# Fitting a minibinder to a Flavobacterium sorting domain

A leucine, whose branched side chain offers a partner nothing but hydrocarbon, sits in a short loop of the target, a T9SS type A sorting domain-containing protein from Flavobacterium. That loop and the neighbouring strands form the site for an 82-residue helical minibinder. Every structure and binding effect described here is predicted by computation, not measured.

Target sequence: MWARNAIPRYRVRMNNINKEELITNPTSFSLYPNPAVTAVTLSYSLELEGATLEIYDLTGRNITKKALSSADKEVTLSIDSYPAGMYMLVVKQADAMLWQHKLIIK

Starting binder: SLVMSQKQVDMQFYTLVPMGDVDLAVRTLKKVYKEAEDPEEYKRMFREAVERFLNSESPNITPEMKRIAEKIRDRFLREIDQ

The target's loop comprises L58, T59, G60 and R61, and its strands contribute Y56, M86, M88, M97, Q100 and K102. The starting binder lays helix 1 across this surface, with L24 and T28 of helix 2 also meeting the target's L58. Each candidate makes one edit to the binder and is compared with the running best.

## 1. R52S

R52S, in helix 3, is predicted to be damaging. The arginine has no lasting contact with the target, yet the serine candidate cannot be placed reliably. The contacts do not explain this, and the starting design remains the running best.

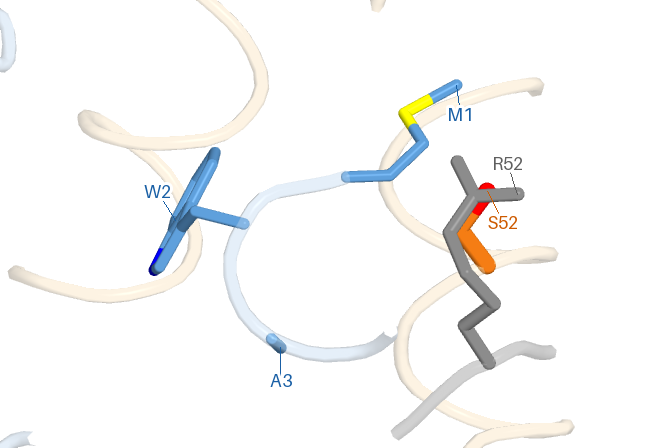
R52S is shown with target residues M1, W2 and A3, with the old side chain gray, the new one orange and the target's residues blue. The close-ups each come from a single predicted structure, whose polar contacts are dashed; the discussion ignores those that don't recur across predictions.

## 2. V26I

With V26I in helix 2, the modelled interface improves. Neither side chain touches the target consistently, but the binder shifts and its Q12 gains a hydrogen bond to the backbone of target L58. The extra carbon probably acts indirectly, perhaps through packing within the binder. This candidate becomes the running best.

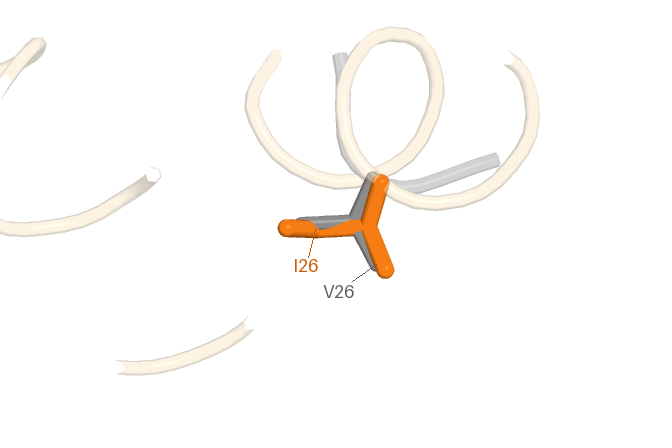
V26I is shown with no target residue near enough to draw.

## 3. M11F

M11F, in helix 1, is predicted to be severely damaging. The methionine lies against the target's Y56, G60 and M97, whereas phenylalanine yields no dependable pose. A flexible chain can follow this surface in a way that a rigid ring probably cannot. M11 stays.

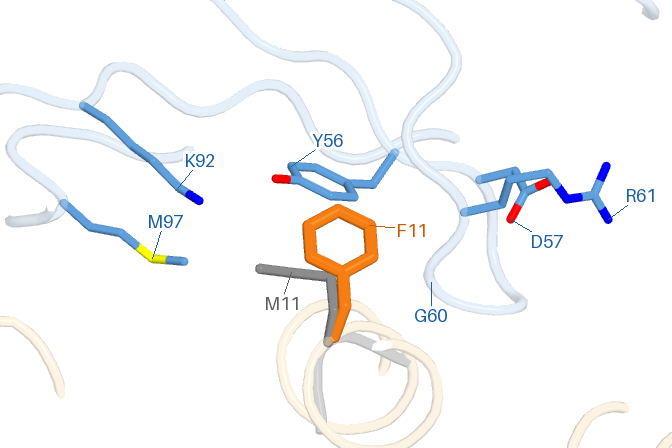
M11F is laid onto the earlier design's pose, near target Y56, G60 and M97.

## 4. T15I

T15I, in helix 1, is predicted to be advantageous. Both residues rest on the target's L58 and M88, but isoleucine replaces a hydroxyl with hydrocarbon while keeping the branch at the beta carbon. That plausibly suits these nonpolar partners, even though binder L16 loosens its contact with L58. The running best now carries V26I and T15I.

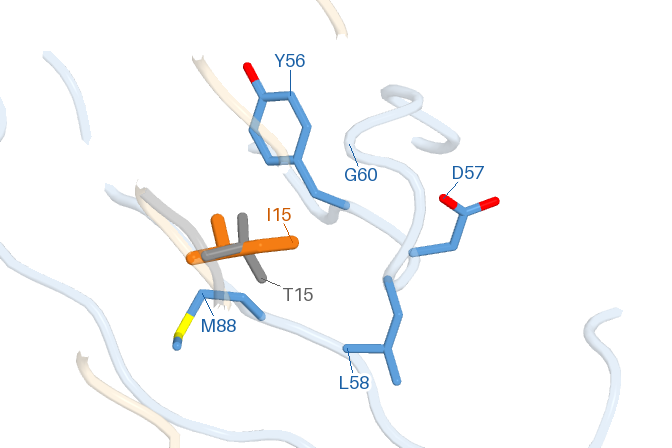
T15I is shown near target Y56, L58 and M88, with the old binder laid onto the new pose.

## 5. Q8N

Under Q8N, early in helix 1, the modelled interface deteriorates sharply. Glutamine hydrogen-bonds to both the backbone and side chain of target T59 and lies against G60. Asparagine, one carbon shorter, only grazes the loop, suggesting that reach matters. Binder Q12 switches its backbone bond from L58 to T59, Y14 stops packing against target Q100, and new contacts from binder L16 and V32 do not compensate. Q8 stays.

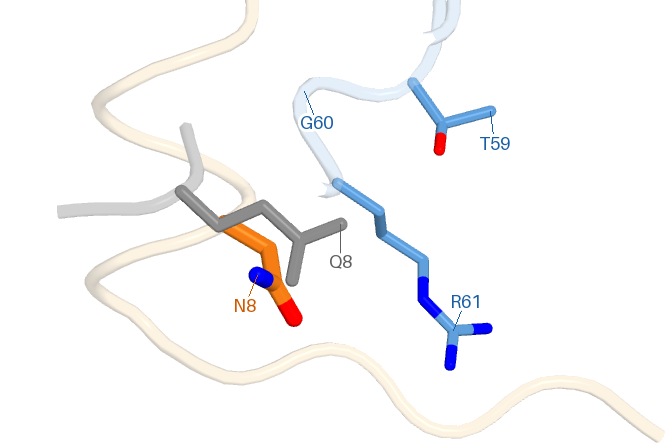
Q8N is shown with target T59, G60 and R61.

## 6. L16F

L16F, in helix 1, is predicted to be damaging. Phenylalanine packs against target L58, which leucine only brushes. However, binder Q8 loses its bond to the T59 backbone, Q12 moves its bond from L58 to T59, and Y14 loses its packing on Q100. The added bulk seems to disturb more than it contributes, so L16 stays.

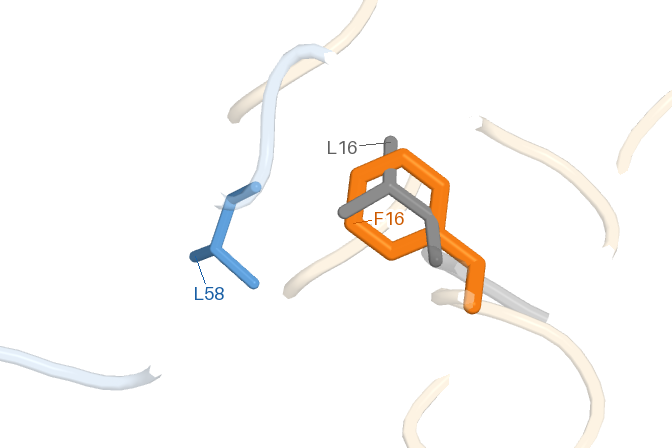
L16F is shown beside target L58.

## 7. I15L

The modelled interface deteriorates greatly with I15L in helix 1. Leucine keeps target M88 but exchanges L58 for Y56. The pose shifts, and binder Y14, P18 and L24 lose their packing on Q100, M88 and L58, respectively. Because the two residues are isomers, the position of the branch is the likely cause. I15 stays.

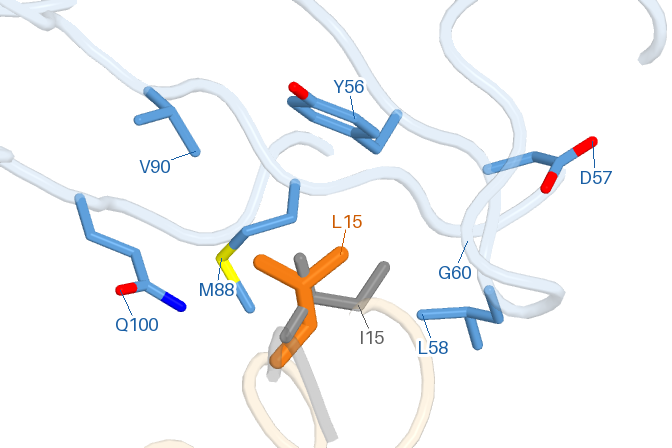
I15L is shown with target residues including Y56, L58 and M88.

## 8. M19N

M19N, in helix 1, is predicted to be highly damaging. Methionine spans the target's L58, Y87, M88 and K102, while the asparagine candidate finds no reliable placement. A short, polar amide is probably a poor cover for this broad, largely nonpolar patch. The running best keeps M19.

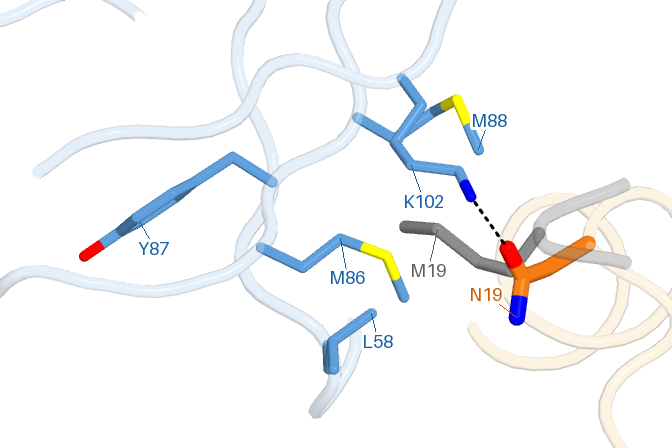
M19N is shown with target L58, M86, Y87, M88 and K102.

## 9. I15W

When I15W enters helix 1, the modelled interface deteriorates severely. Isoleucine's fit against target L58 and M88 gives way to an uncertain pose. Tryptophan is hydrophobic, but its fused rings are probably too large for the space. The edit is discarded.

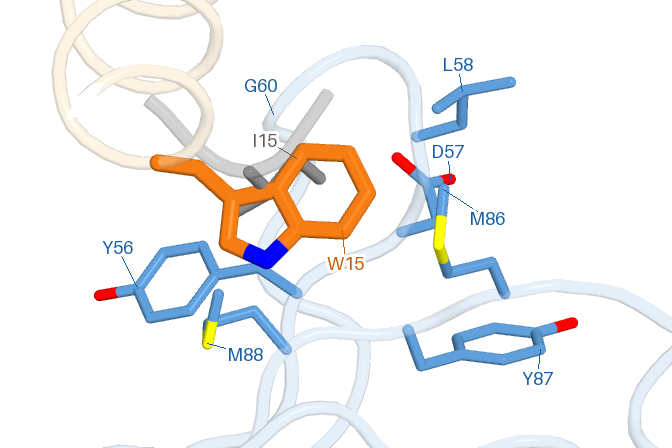
I15W is shown with target residues including Y56, L58, M86 and M88.

## 10. I15S

I15S, at the same position, is predicted to be very damaging. No convincing pose replaces the one in which isoleucine meets target L58 and M88. Serine is small, polar and unbranched, and presumably leaves their surfaces poorly covered. I15 is retained.

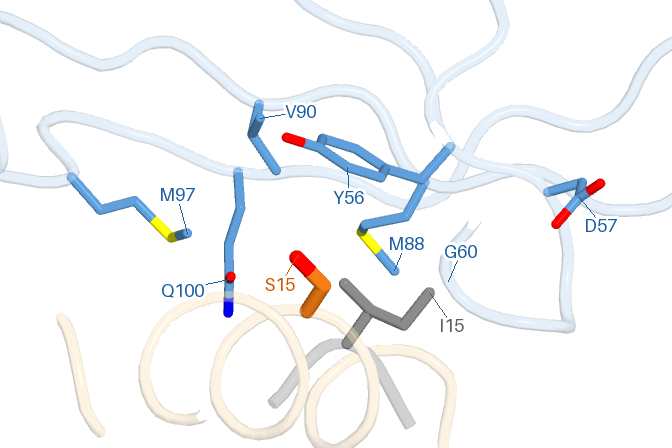
I15S is shown with target residues including Y56, G60 and M88.

## 11. I15N

With I15N, the modelled interface deteriorates steeply. The candidate has no trustworthy pose. Asparagine is closer to isoleucine in size than serine is, but its amide needs hydrogen-bond partners that the side chains of target L58 and M88 are unlikely to supply. The running best is unchanged.

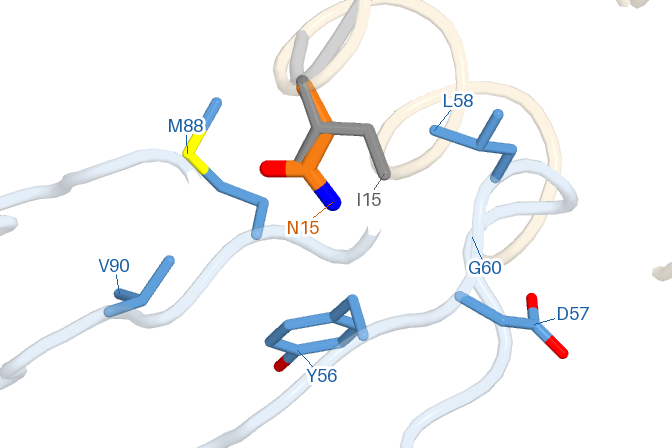
I15N is laid onto the earlier design's pose, near target Y56, L58 and M88.

## 12. M11L

M11L, in helix 1, is predicted to be strongly damaging. Methionine lies on target Y56 and G60 in the running best, and leucine leaves the pose unresolved. Since phenylalanine also fares badly, this spot appears to need a slender, unbranched chain as well as hydrophobicity. M11 remains.

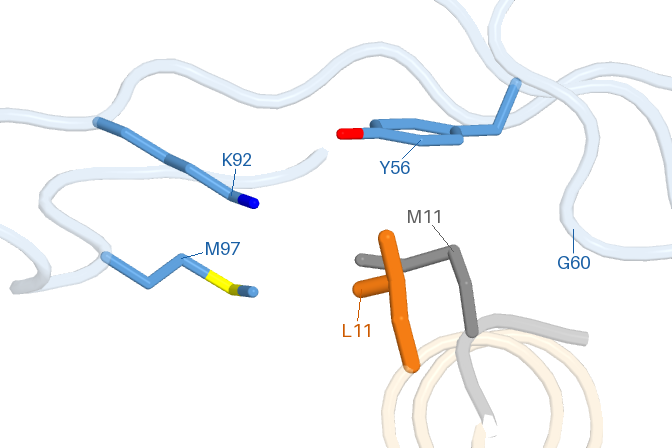
M11L is shown with target Y56, G60, K92 and M97.

## 13. Q8H

Q8H, in helix 1, makes the modelled interface deteriorate markedly. Histidine only skims target T59 and G60, forfeiting glutamine's hydrogen bonds, and binder Y14 again loses its packing on Q100. Like asparagine, histidine can form hydrogen bonds but apparently cannot place its polar atoms where this loop needs them. Q8 is kept.

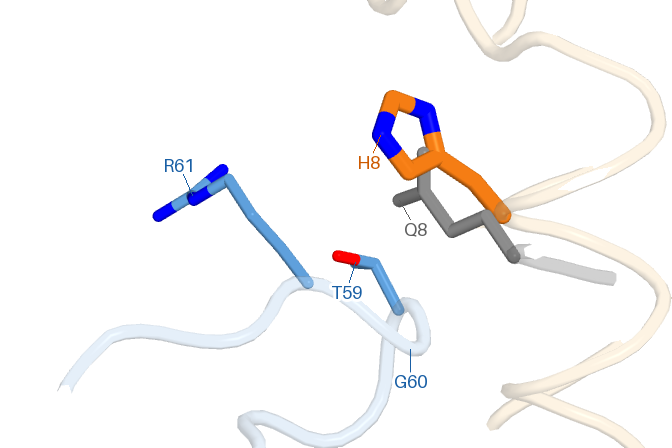
Q8H is shown with target T59, G60 and R61.

## 14. Q12G

Q12G, in helix 1, is predicted to be damaging. Glutamine bonds to the backbone of target L58 and rests on T59, whereas glycine scarcely meets the loop and may also loosen the helix. The pose shifts, bringing binder L16 onto L58 and V32 onto T59. Binder Q8 and N60 lose their bonds to the T59 and M97 backbones, and P18 leaves M88. Q12 stays.

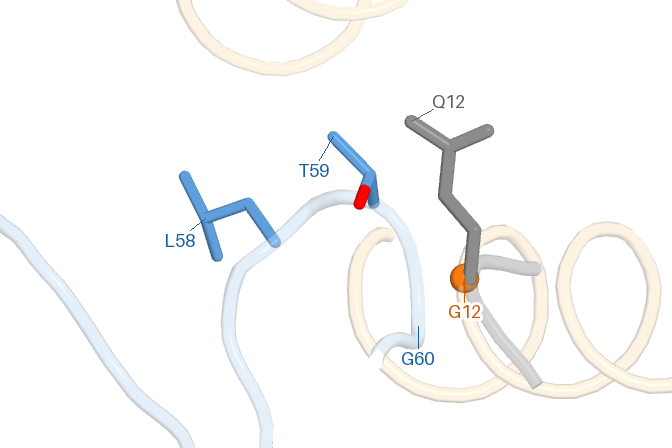
Q12G is shown with target L58, T59 and G60.

## 15. I15Y

After I15Y in helix 1, the modelled interface deteriorates drastically. Tyrosine gives no credible pose, where isoleucine nestles against target L58 and M88. As with tryptophan, an aromatic ring seems too bulky for a spot that favors a compact, beta-branched residue. The edit is dropped.

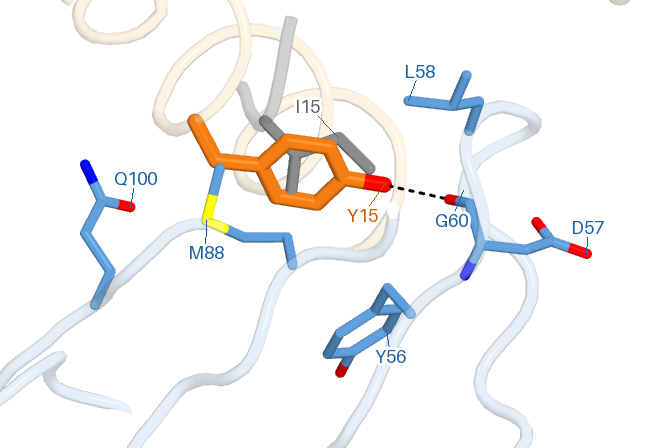
I15Y is shown with target residues including Y56, L58, M88 and Q100.

## 16. P18N

P18N, in helix 1, is predicted to be advantageous. Proline packs against target M88 and Q100, while asparagine keeps the M88 contact and hydrogen-bonds to Q100. Binder L16 regains its packing on L58, although binder N60 loses its bond to the M97 backbone. Pairing an amide with the target's glutamine is a plausible source of the gain, and removing proline may also ease the helix. This candidate becomes the running best.

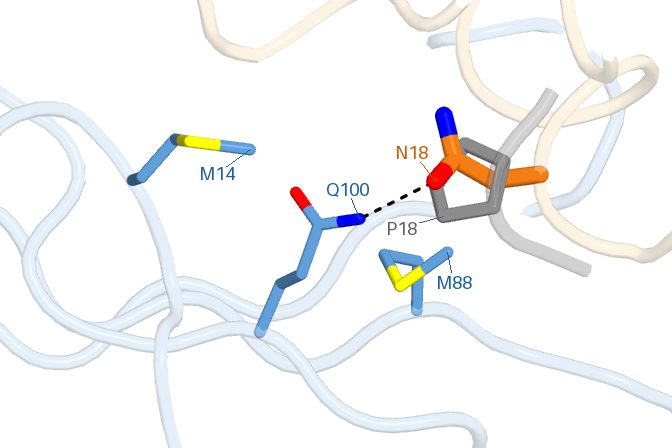
P18N is shown with target M14, M88 and Q100.

## The resulting design

The best design overall combines V26I, T15I and P18N. Its interface is modelled with confidence and is predicted to be far better than that of the starting binder.

Final binder: SLVMSQKQVDMQFYILVNMGDVDLAIRTLKKVYKEAEDPEEYKRMFREAVERFLNSESPNITPEMKRIAEKIRDRFLREIDQ

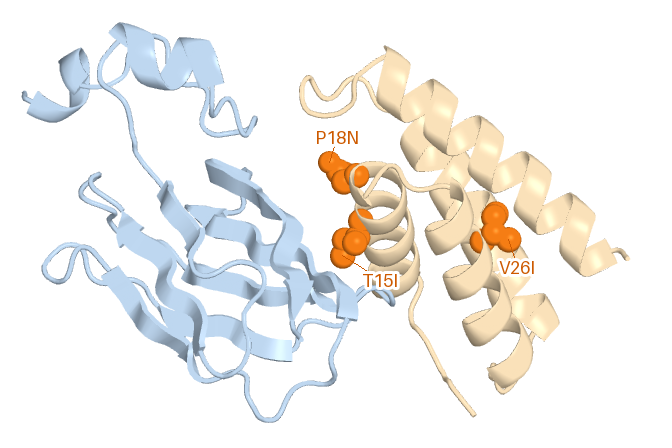
The final complex shows the target in pale blue, the binder in pale orange and the side chains that differ from the start as orange spheres.

## What this target wants

The predictions favor a helix that pairs a closely fitted nonpolar centre with polar edges. At the centre, binder position 15 prefers isoleucine, which in the final model rests on target Y56 and M88. Threonine serves less well, and leucine, serine, asparagine and the aromatic residues tried fare far worse. Flexible methionines suit position 11, against Y56 and G60, and position 19, across L58, M86, Y87, M88 and K102. Binder L16, L24 and T28 also surround the target's L58.

At one edge, the models favor glutamines at binder positions 8 and 12, long enough to hydrogen-bond to the target's T59 and the backbone of L58. At the other, binder Y14 and N18 both bond to target Q100. Away from the contact surface, I26 is preferred to valine and R52 to serine.

The predictions argue against rings or branches at position 11, a short polar residue at 19, trimming either glutamine, and extra bulk at 16, where a new contact comes at the expense of established ones.